The starting design is a 69-residue minibinder set against the protein component of ribonuclease P from an unclassified Treponema. Nothing here has been tested at the bench: the structures and all changes in binding are a model's predictions.

Target: MSFRFRKCERLKDKKEIQRLFKEGKKCSCEGAKLFFQGNHLSHNRVVFTCARNYGNAVQRNYSRRLSREAYRLMKHQLFSGYDIVVLIYPGKDEFQERLKQLQVLFKKAGLLRRTE

Starting design: EDEDEFSFFSAREREAFLEAYLRARANGMSISEFMDAVWDVFAEDLDEDDVIAIQAEGWELLREFEAAQ

Backbone model:
């Protein structure tokens, strides 16, 4: 099982992203939002963003890398076939907290696989 | 004043964004056409990840505004 975040797993197309915001679903937890929609592919595509008031560019880049690292550890627990945007608001840039935020968001969205 | 210097939507920014949206709608633009133009404007000065964050916040604001009408 690969923990790598491959280029094909990055949501990057302008029109697909705008369609997701127009037609997709969202859910929230403390300090984060998730926007998602089915994509008819065999894999998920994701992008990690931060609110502009998150701090300077260095802090935002660090936060996005932290989110990608947490995602790599848990992405095998997700159903496939979704386009996803994660938006992080100002808070503590700590790996375990970020991992918890993602787990809460994906659970609320119904994207976590059941073990049954 | 440096509160959320380029935070997506301070109170002033929300007002300006909504005003621009309403003008665009009066000129026949759809919400999708307006947000496409917003993307292009911000892409001139901002990295793609920041543009995507603005898109998320802008779409959310406009959908909430429209739902409240």

The binder's third helix makes most of the contacts. Its Ile52, Ala56 and Trp59 gather around target Phe21, while its acidic residues pair with lysines and arginines at the margins. From the second helix, Trp39 rests on target Lys14, Ile17 and Gln18, and the binder's loop residue Phe8 lies on target Ala51 and Arg52. Each mutant is built on the current lead, initially this design, and compared with it. Mutations always refer to the binder.

What does Ile52→Phe + Trp59→His do? Ile52 sits against target Ile17, Phe21, Val47 and Thr49, and Trp59 covers target Phe21 and Lys22. The calculation strongly disfavors this mutant and finds no reliable placement for it. Phenylalanine may crowd a site that fits isoleucine, while histidine offers less nonpolar surface than tryptophan.

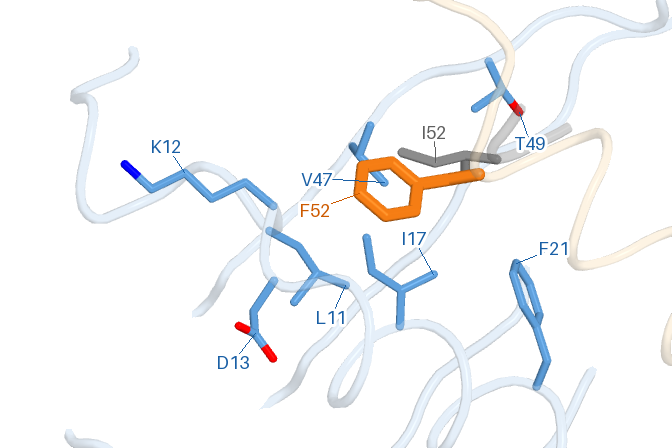
Ile52→Phe overlaid on the earlier pose near target Ile17, Phe21, Val47 and Thr49, with the old side chain gray, the new one orange and target residues blue. Throughout, dashed lines are the polar contacts of just the one model drawn; only those that persist from model to model count as bonds in the text.

How does Ala53→His + Ile54→Phe + Ala56→Val + Arg63→Gln fare? Ala53 grazes target Thr49, Cys50 and Leu87, Ile54 leans on target Arg52, and Ala56 meets target Phe21 and Phe35. Arg63 hydrogen-bonds to the target backbone at Phe21 and Lys22. Predicted affinity falls steeply, and the pose is uncertain. Enlarging several side chains on one helix may keep it from seating.

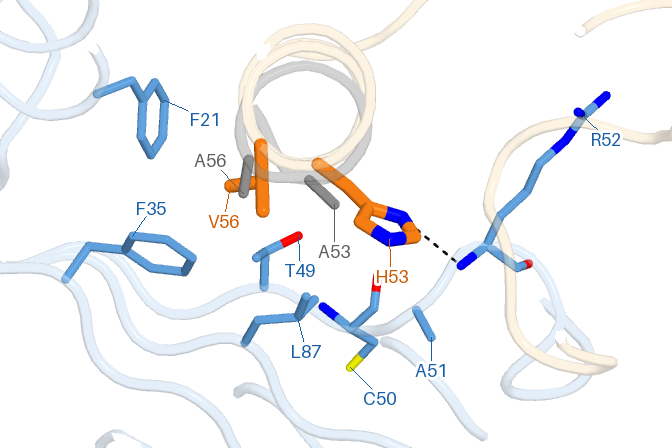
Ala53→His and Ala56→Val with target Phe21, Phe35, Thr49 and Leu87.

What about Asp36→Ser + Leu46→Met? Asp36, in the second helix, forms a salt bridge with target Lys14, while the loop residue Leu46 has no lasting contact. The pair is computed to be favorable and becomes the current lead. Ser36 hydrogen-bonds to target Lys14, backbone included, and Met46 brushes target Arg52, though binder Asp49 loses its salt bridge to target Arg10. Since binder Asp40 already pairs with that lysine, a small hydroxyl may serve better than another acid, but neither mutation is tested alone.

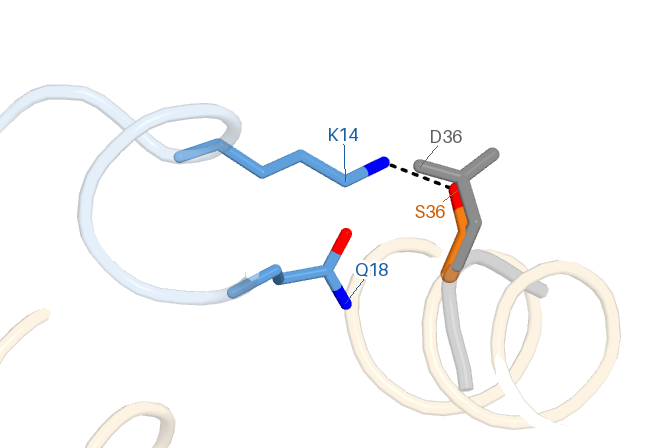
Asp36→Ser beside target Lys14 and Gln18.

Where does Ser7→Gln + Gln55→Asn + Ala56→Ile + Trp59→Glu land? Ser7 makes no steady contact, but the other three all touch target Phe21, and Gln55 also hydrogen-bonds to target Gln18. This mutant comes out far behind in the prediction, with no dependable pose. Replacing tryptophan with an acid probably strips cover from the target's aromatic ring.

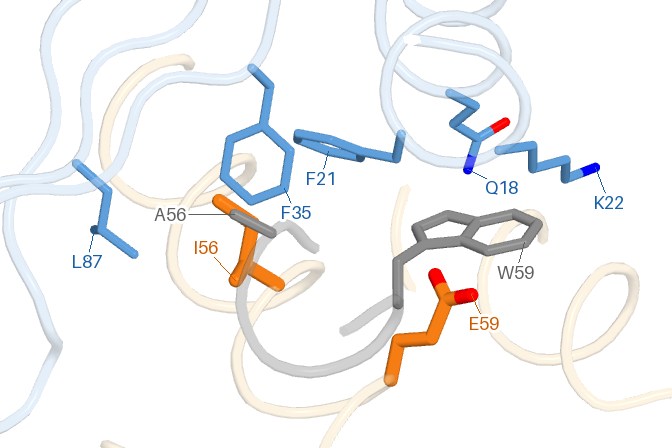
Ala56→Ile and Trp59→Glu near target Phe21, Lys22 and Phe35.

What follows from Met35→Thr + Glu48→Asp? Met35 makes a backbone hydrogen bond with target Gln18, and Glu48 just reaches target Lys12. The change is predicted to diminish binding. Thr35 still bonds to target Gln18, while the shorter Asp48 has no steady partner. The contacts explain little here, though threonine's branching generally suits a helix less well than methionine does.

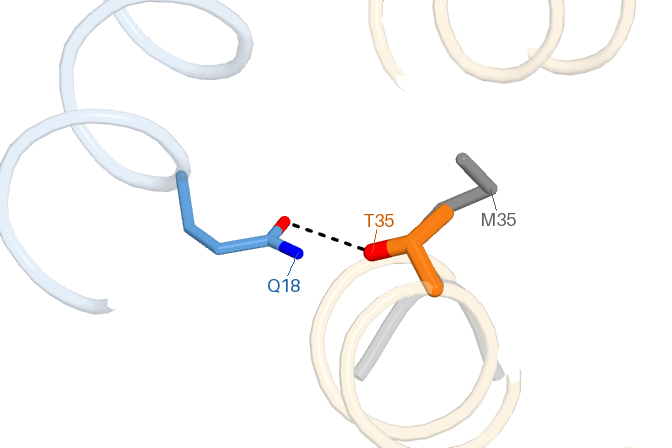
Met35→Thr next to target Gln18.

And Met35→Thr + Ala56→Glu? Met35 again starts out bonded to target Gln18, and Ala56 faces target Phe21 and Phe35. The result is computed to be very unfavorable, and the model cannot settle on a complex. The previous mutant kept its pose with Thr35, so suspicion falls on Glu56, which would press a charge against aromatic rings.

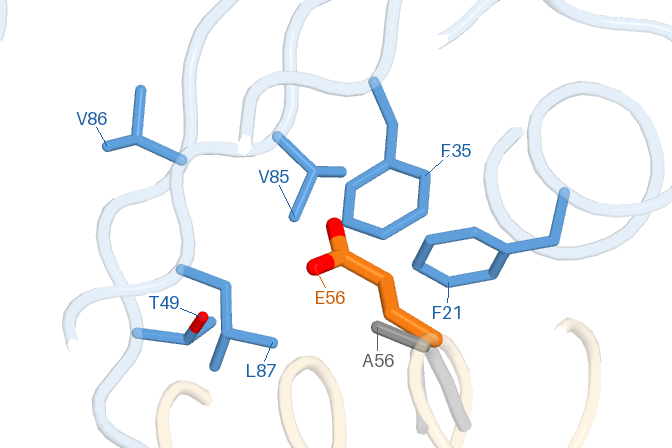
Ala56→Glu overlaid on the earlier pose among target Phe21, Phe35, Val85 and Leu87.

What is the effect of Phe9→Met + Ile52→Thr + Ile54→Val + Glu64→Ala? Phe9 and Glu64 have no regular partners on the target. Ile52 contacts target Ile17, Phe21 and Val47, and Ile54 contacts target Arg52. Predicted affinity drops sharply, and no trustworthy pose emerges. Both isoleucines shrink, and threonine's hydroxyl is plausibly a poor match for such greasy neighbors.

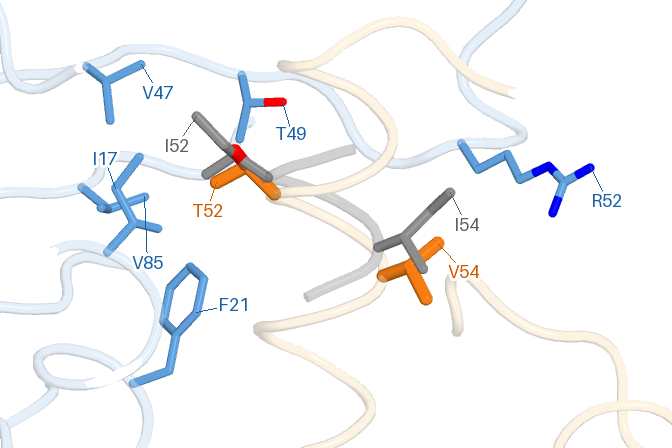
Ile52→Thr and Ile54→Val with target Ile17, Phe21, Val47 and Arg52.

How does the prediction treat Glu57→Phe + Glu60→Lys? Glu57 rests on target Leu87, and Glu60 forms salt bridges with target Lys26 and Lys33. The mutant comes out behind. Phe57 finds target Ala51 and Tyr89, and binder Phe8 and Glu13 gain contacts, while binder Trp39 slips off target Gln18. Lys60 now lies near the like charge of target Lys26, and that switch from attraction to repulsion likely outweighs the gains.

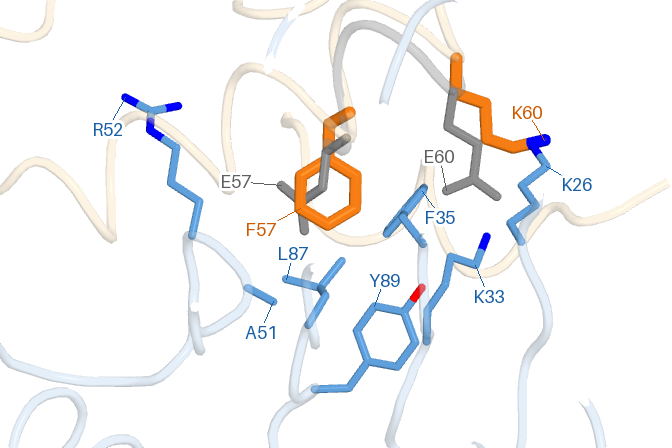
Glu57→Phe and Glu60→Lys near target Lys26, Lys33, Ala51 and Tyr89.

What happens with Asp49→Ile + Gln55→Ser + Ala56→Leu + Trp59→Val? Asp49 is salt-bridged to target Arg64, and the other three surround target Phe21. These mutations are heavily disfavored by the calculation, leaving the binding mode unresolved. Removing a charge pair and a large aromatic side chain together could explain it, but their shares cannot be separated.

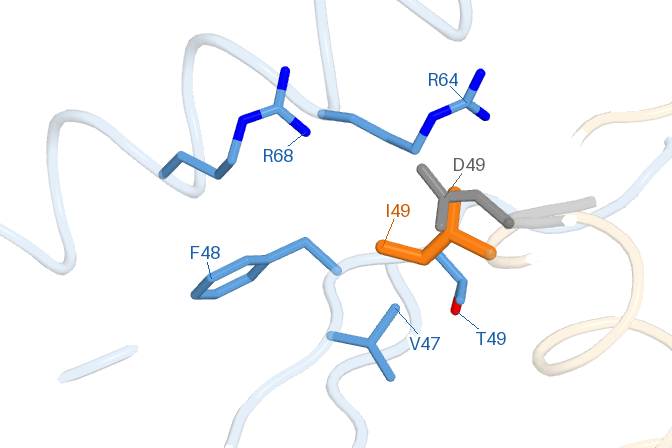
Asp49→Ile overlaid on the earlier pose near target Thr49, Arg64 and Arg68.

What does Ala53→Gln + Ala56→Trp bring? Ala53 lies on target Thr49, and Ala56 on target Phe21 and Phe35. Predicted affinity falls. Gln53 touches target Ala51 and bonds to the backbone of target Arg52, while Trp56 spreads over target Phe21, Lys33, Phe35 and Leu87. The binder shifts, gaining some contacts, but its Ile52 leaves target Ile17 and its Asp50 leaves target Arg64. Tryptophan may be too bulky to fit without displacing its neighbors.

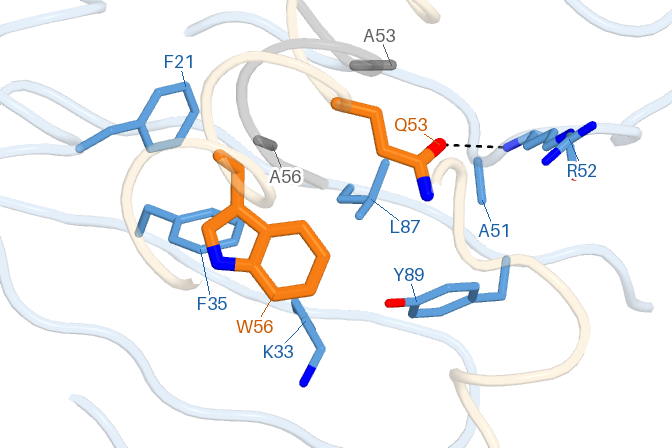
Ala53→Gln and Ala56→Trp with target Phe21, Phe35, Arg52 and Leu87.

How about Ala53→Gln + Trp59→Thr + Arg63→Asn? Ala53 meets target Thr49, Trp59 covers target Phe21 and Lys22, and Arg63 bonds to that lysine's backbone. The combination is predicted to diminish binding greatly, and its placement is unclear. Gln53 allowed a pose in the previous mutant, so the lost tryptophan is a likelier cause.

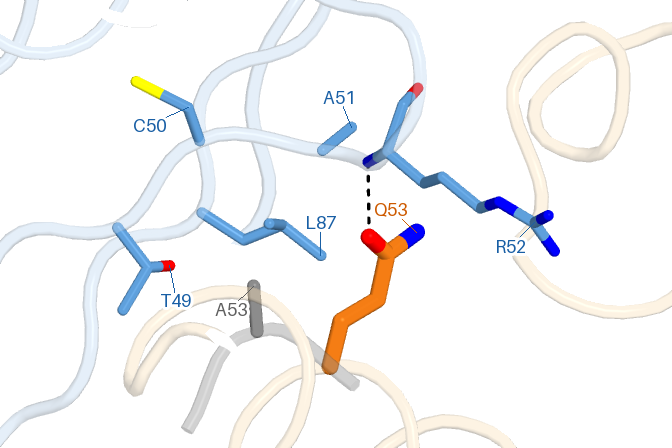
Ala53→Gln near target Thr49, Arg52 and Leu87.

What comes of Asp49→Gly + Ile52→Tyr? Asp49 pairs with target Arg64, and Ile52 nestles against target Ile17, Phe21 and Val47. The prediction puts this mutant far behind, without a credible complex. Glycine gives up the salt bridge and may loosen the helix, while tyrosine brings a large, polar-tipped ring into a nonpolar site.

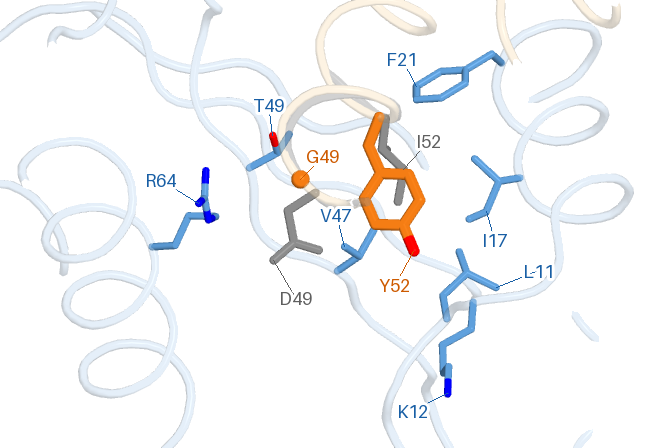
Ile52→Tyr and Asp49→Gly with target Ile17, Phe21, Val47 and Arg64.

Where does Ser32→Asp + Ala53→Gln + Ala56→Met + Glu64→Asn land? Ser32 skims target Lys22, Ala53 touches target Thr49, Ala56 touches target Phe21 and Phe35, and Glu64 has no steady partner. Predicted affinity rises, making this the current lead. Asp32 forms a salt bridge with target Lys22, Gln53 bonds to the backbone of target Arg52, and Met56 keeps both phenylalanines while joining Gln53 on target Leu87. Asn64 stays unengaged.

The pose shifts, too. Binder Ser7 and Asp49 gain hydrogen bonds involving the backbone, to target Arg52 and Cys50 respectively, while salt bridges to target Lys33 and from binder Asp50 to target Arg64 disappear. Flexible, unbranched methionine may fill the space more comfortably than tryptophan did, although the credit belongs to the set.

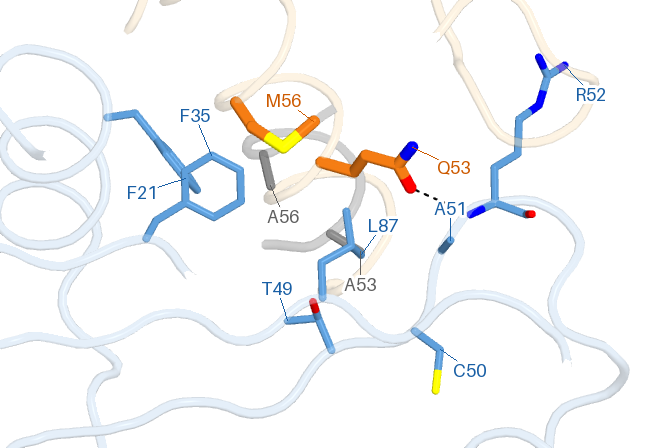
Ala53→Gln and Ala56→Met with target Phe21, Phe35, Arg52 and Leu87.

What does Phe6→Arg + Met35→Val do? In the current lead, the loop residue Phe6 lies on target Tyr89 and Pro90, and Met35 bonds to target Gln18. The calculation disfavors the pair by a wide margin and offers no firm pose. Arginine removes ring packing and adds positive charge near a basic surface, while valine, like threonine, may strain the second helix.

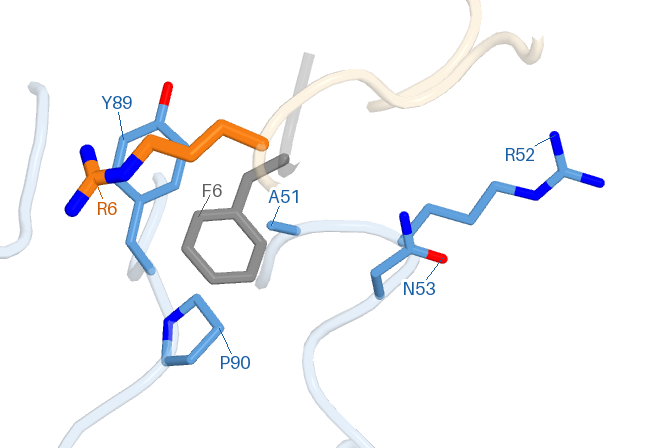
Phe6→Arg near target Arg52, Tyr89 and Pro90.

How does Glu5→Arg + Ile52→Val + Arg63→Phe fare? Glu5 grazes target Asn53, Ile52 contacts target Ile17, Phe21 and Thr49, and Arg63 bonds to the target backbone at Phe21, Lys22 and Gly24. This is computed to be highly unfavorable. Arg5 finds no partner, Val52 keeps the same neighbors, and Phe63 merely rests on target Lys22. Binder Ser7 and Asp49 lose their recent hydrogen bonds, though Phe8 and Glu13 gain links to target Arg52. Phenylalanine's inability to donate hydrogen bonds probably matters, and valine may underfill its site.

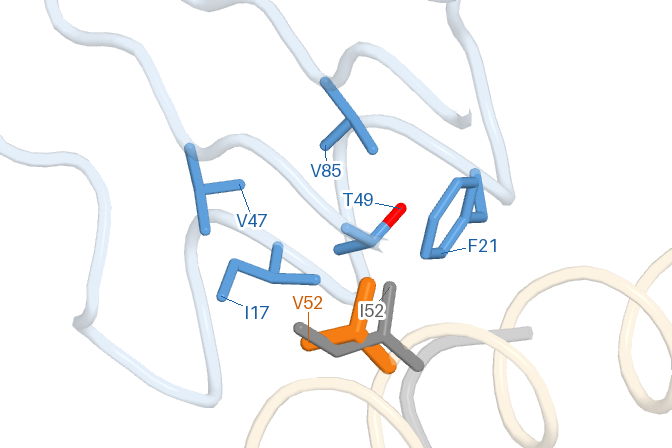
Ile52→Val among target Ile17, Phe21, Val47 and Thr49.

And Ser7→Glu + Ile52→Trp + Gln55→Val? Ser7 has a backbone hydrogen bond with target Arg52, Ile52 sits on target Ile17, Phe21 and Thr49, and Gln55 bonds to target Gln18. Predicted affinity plunges, with no convincing arrangement of the two proteins. Tryptophan likely overfills the site, and valine's side chain cannot hydrogen-bond.

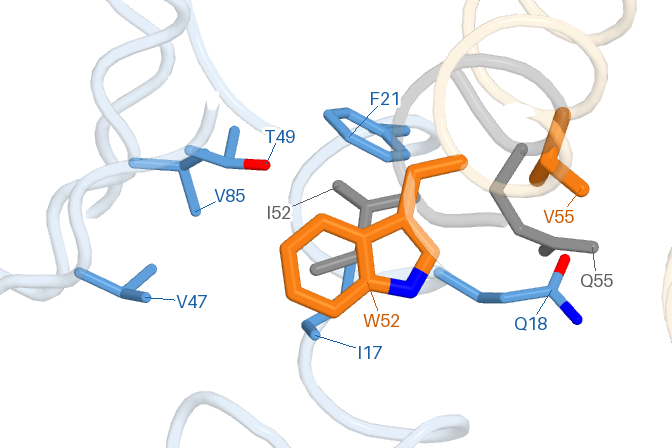
Ile52→Trp and Gln55→Val with target Ile17, Gln18 and Phe21.

What follows from Phe6→Tyr + Phe42→Ala + Glu48→Arg? Phe6 rests on target Tyr89 and Pro90, while Phe42 and Glu48 make no lasting target contact. The trio is predicted to boost binding and takes over as the current lead. Tyr6 preserves the ring packing, Ala42 stays out of contact, and Arg48 hydrogen-bonds to the backbone of target Lys12. Arginine's reach may be what helps, but it is not tested separately.

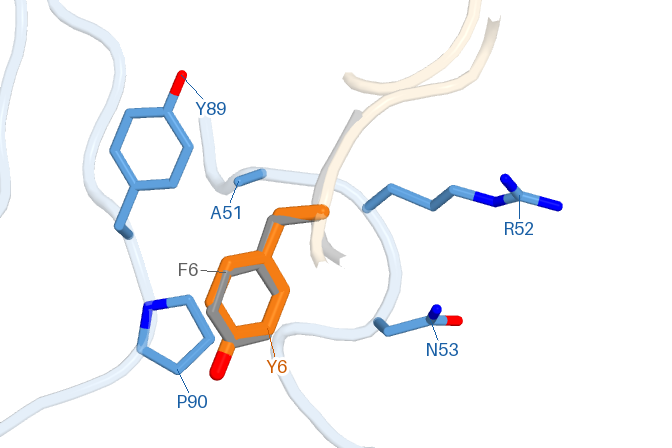
Phe6→Tyr beside target Tyr89 and Pro90.

What is the effect of Gln55→Ser + Arg63→Asn? Gln55 bonds to target Gln18 and touches Phe21, while Arg63 bonds to the target backbone at Phe21, Lys22 and Gly24. Predicted affinity is essentially unchanged, and the current lead stays. Ser55 keeps both partners, Asn63 keeps all but Gly24, and binder Trp59 gains a hydrogen bond to target Gln18. Shorter polar residues apparently suffice, suggesting that the earlier mutants containing Ser55 or Asn63 suffered from their other mutations.

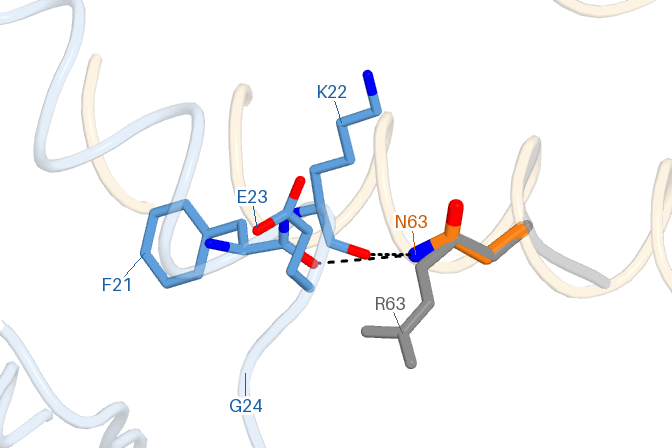
Arg63→Asn near target Phe21, Lys22 and Gly24.

The best design overall carries Phe6→Tyr + Ser32→Asp + Asp36→Ser + Phe42→Ala + Leu46→Met + Glu48→Arg + Ala53→Gln + Ala56→Met + Glu64→Asn. It comes out far ahead of the start in the prediction, with a confidently modelled interface.

Final design: EDEDEYSFFSAREREAFLEAYLRARANGMSIDEFMSAVWDVAAEDMDRDDVIQIQMEGWELLRNFEAAQ

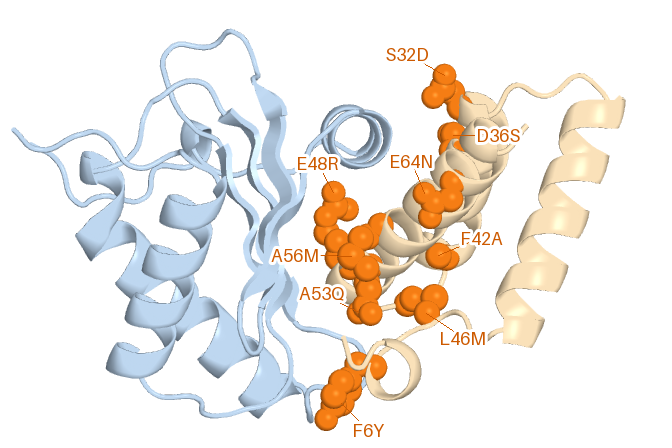
The whole final complex, with the target pale blue, the binder pale orange and side chains that differ from the start as orange spheres.

For this target, the predictions favor well-fitted nonpolar cover around its Ile17, Phe21, Phe35 and Leu87, supplied by the binder's Trp39, Ile52, Met56 and Trp59. Every mutant that replaces Ile52 or Trp59 falls far behind, though always alongside other mutations. At binder position 56, methionine is the only replacement found in an improved design, while the branched, charged and bulky alternatives all appear in disfavored ones. An aromatic ring at binder position 6 suits target Tyr89 and Pro90.

Around that core, the predictions favor acids at binder positions 32, 40, 49 and 60, facing target Lys22, Lys14, Arg64 and Lys26. They also favor hydrogen bonding from Ser36 and position 55, and from side chains at 48, 53 and 63 that reach the target's backbone. They argue against threonine or valine at binder position 35, charge within the nonpolar patch, and a positive side chain facing the target's lysine side chains.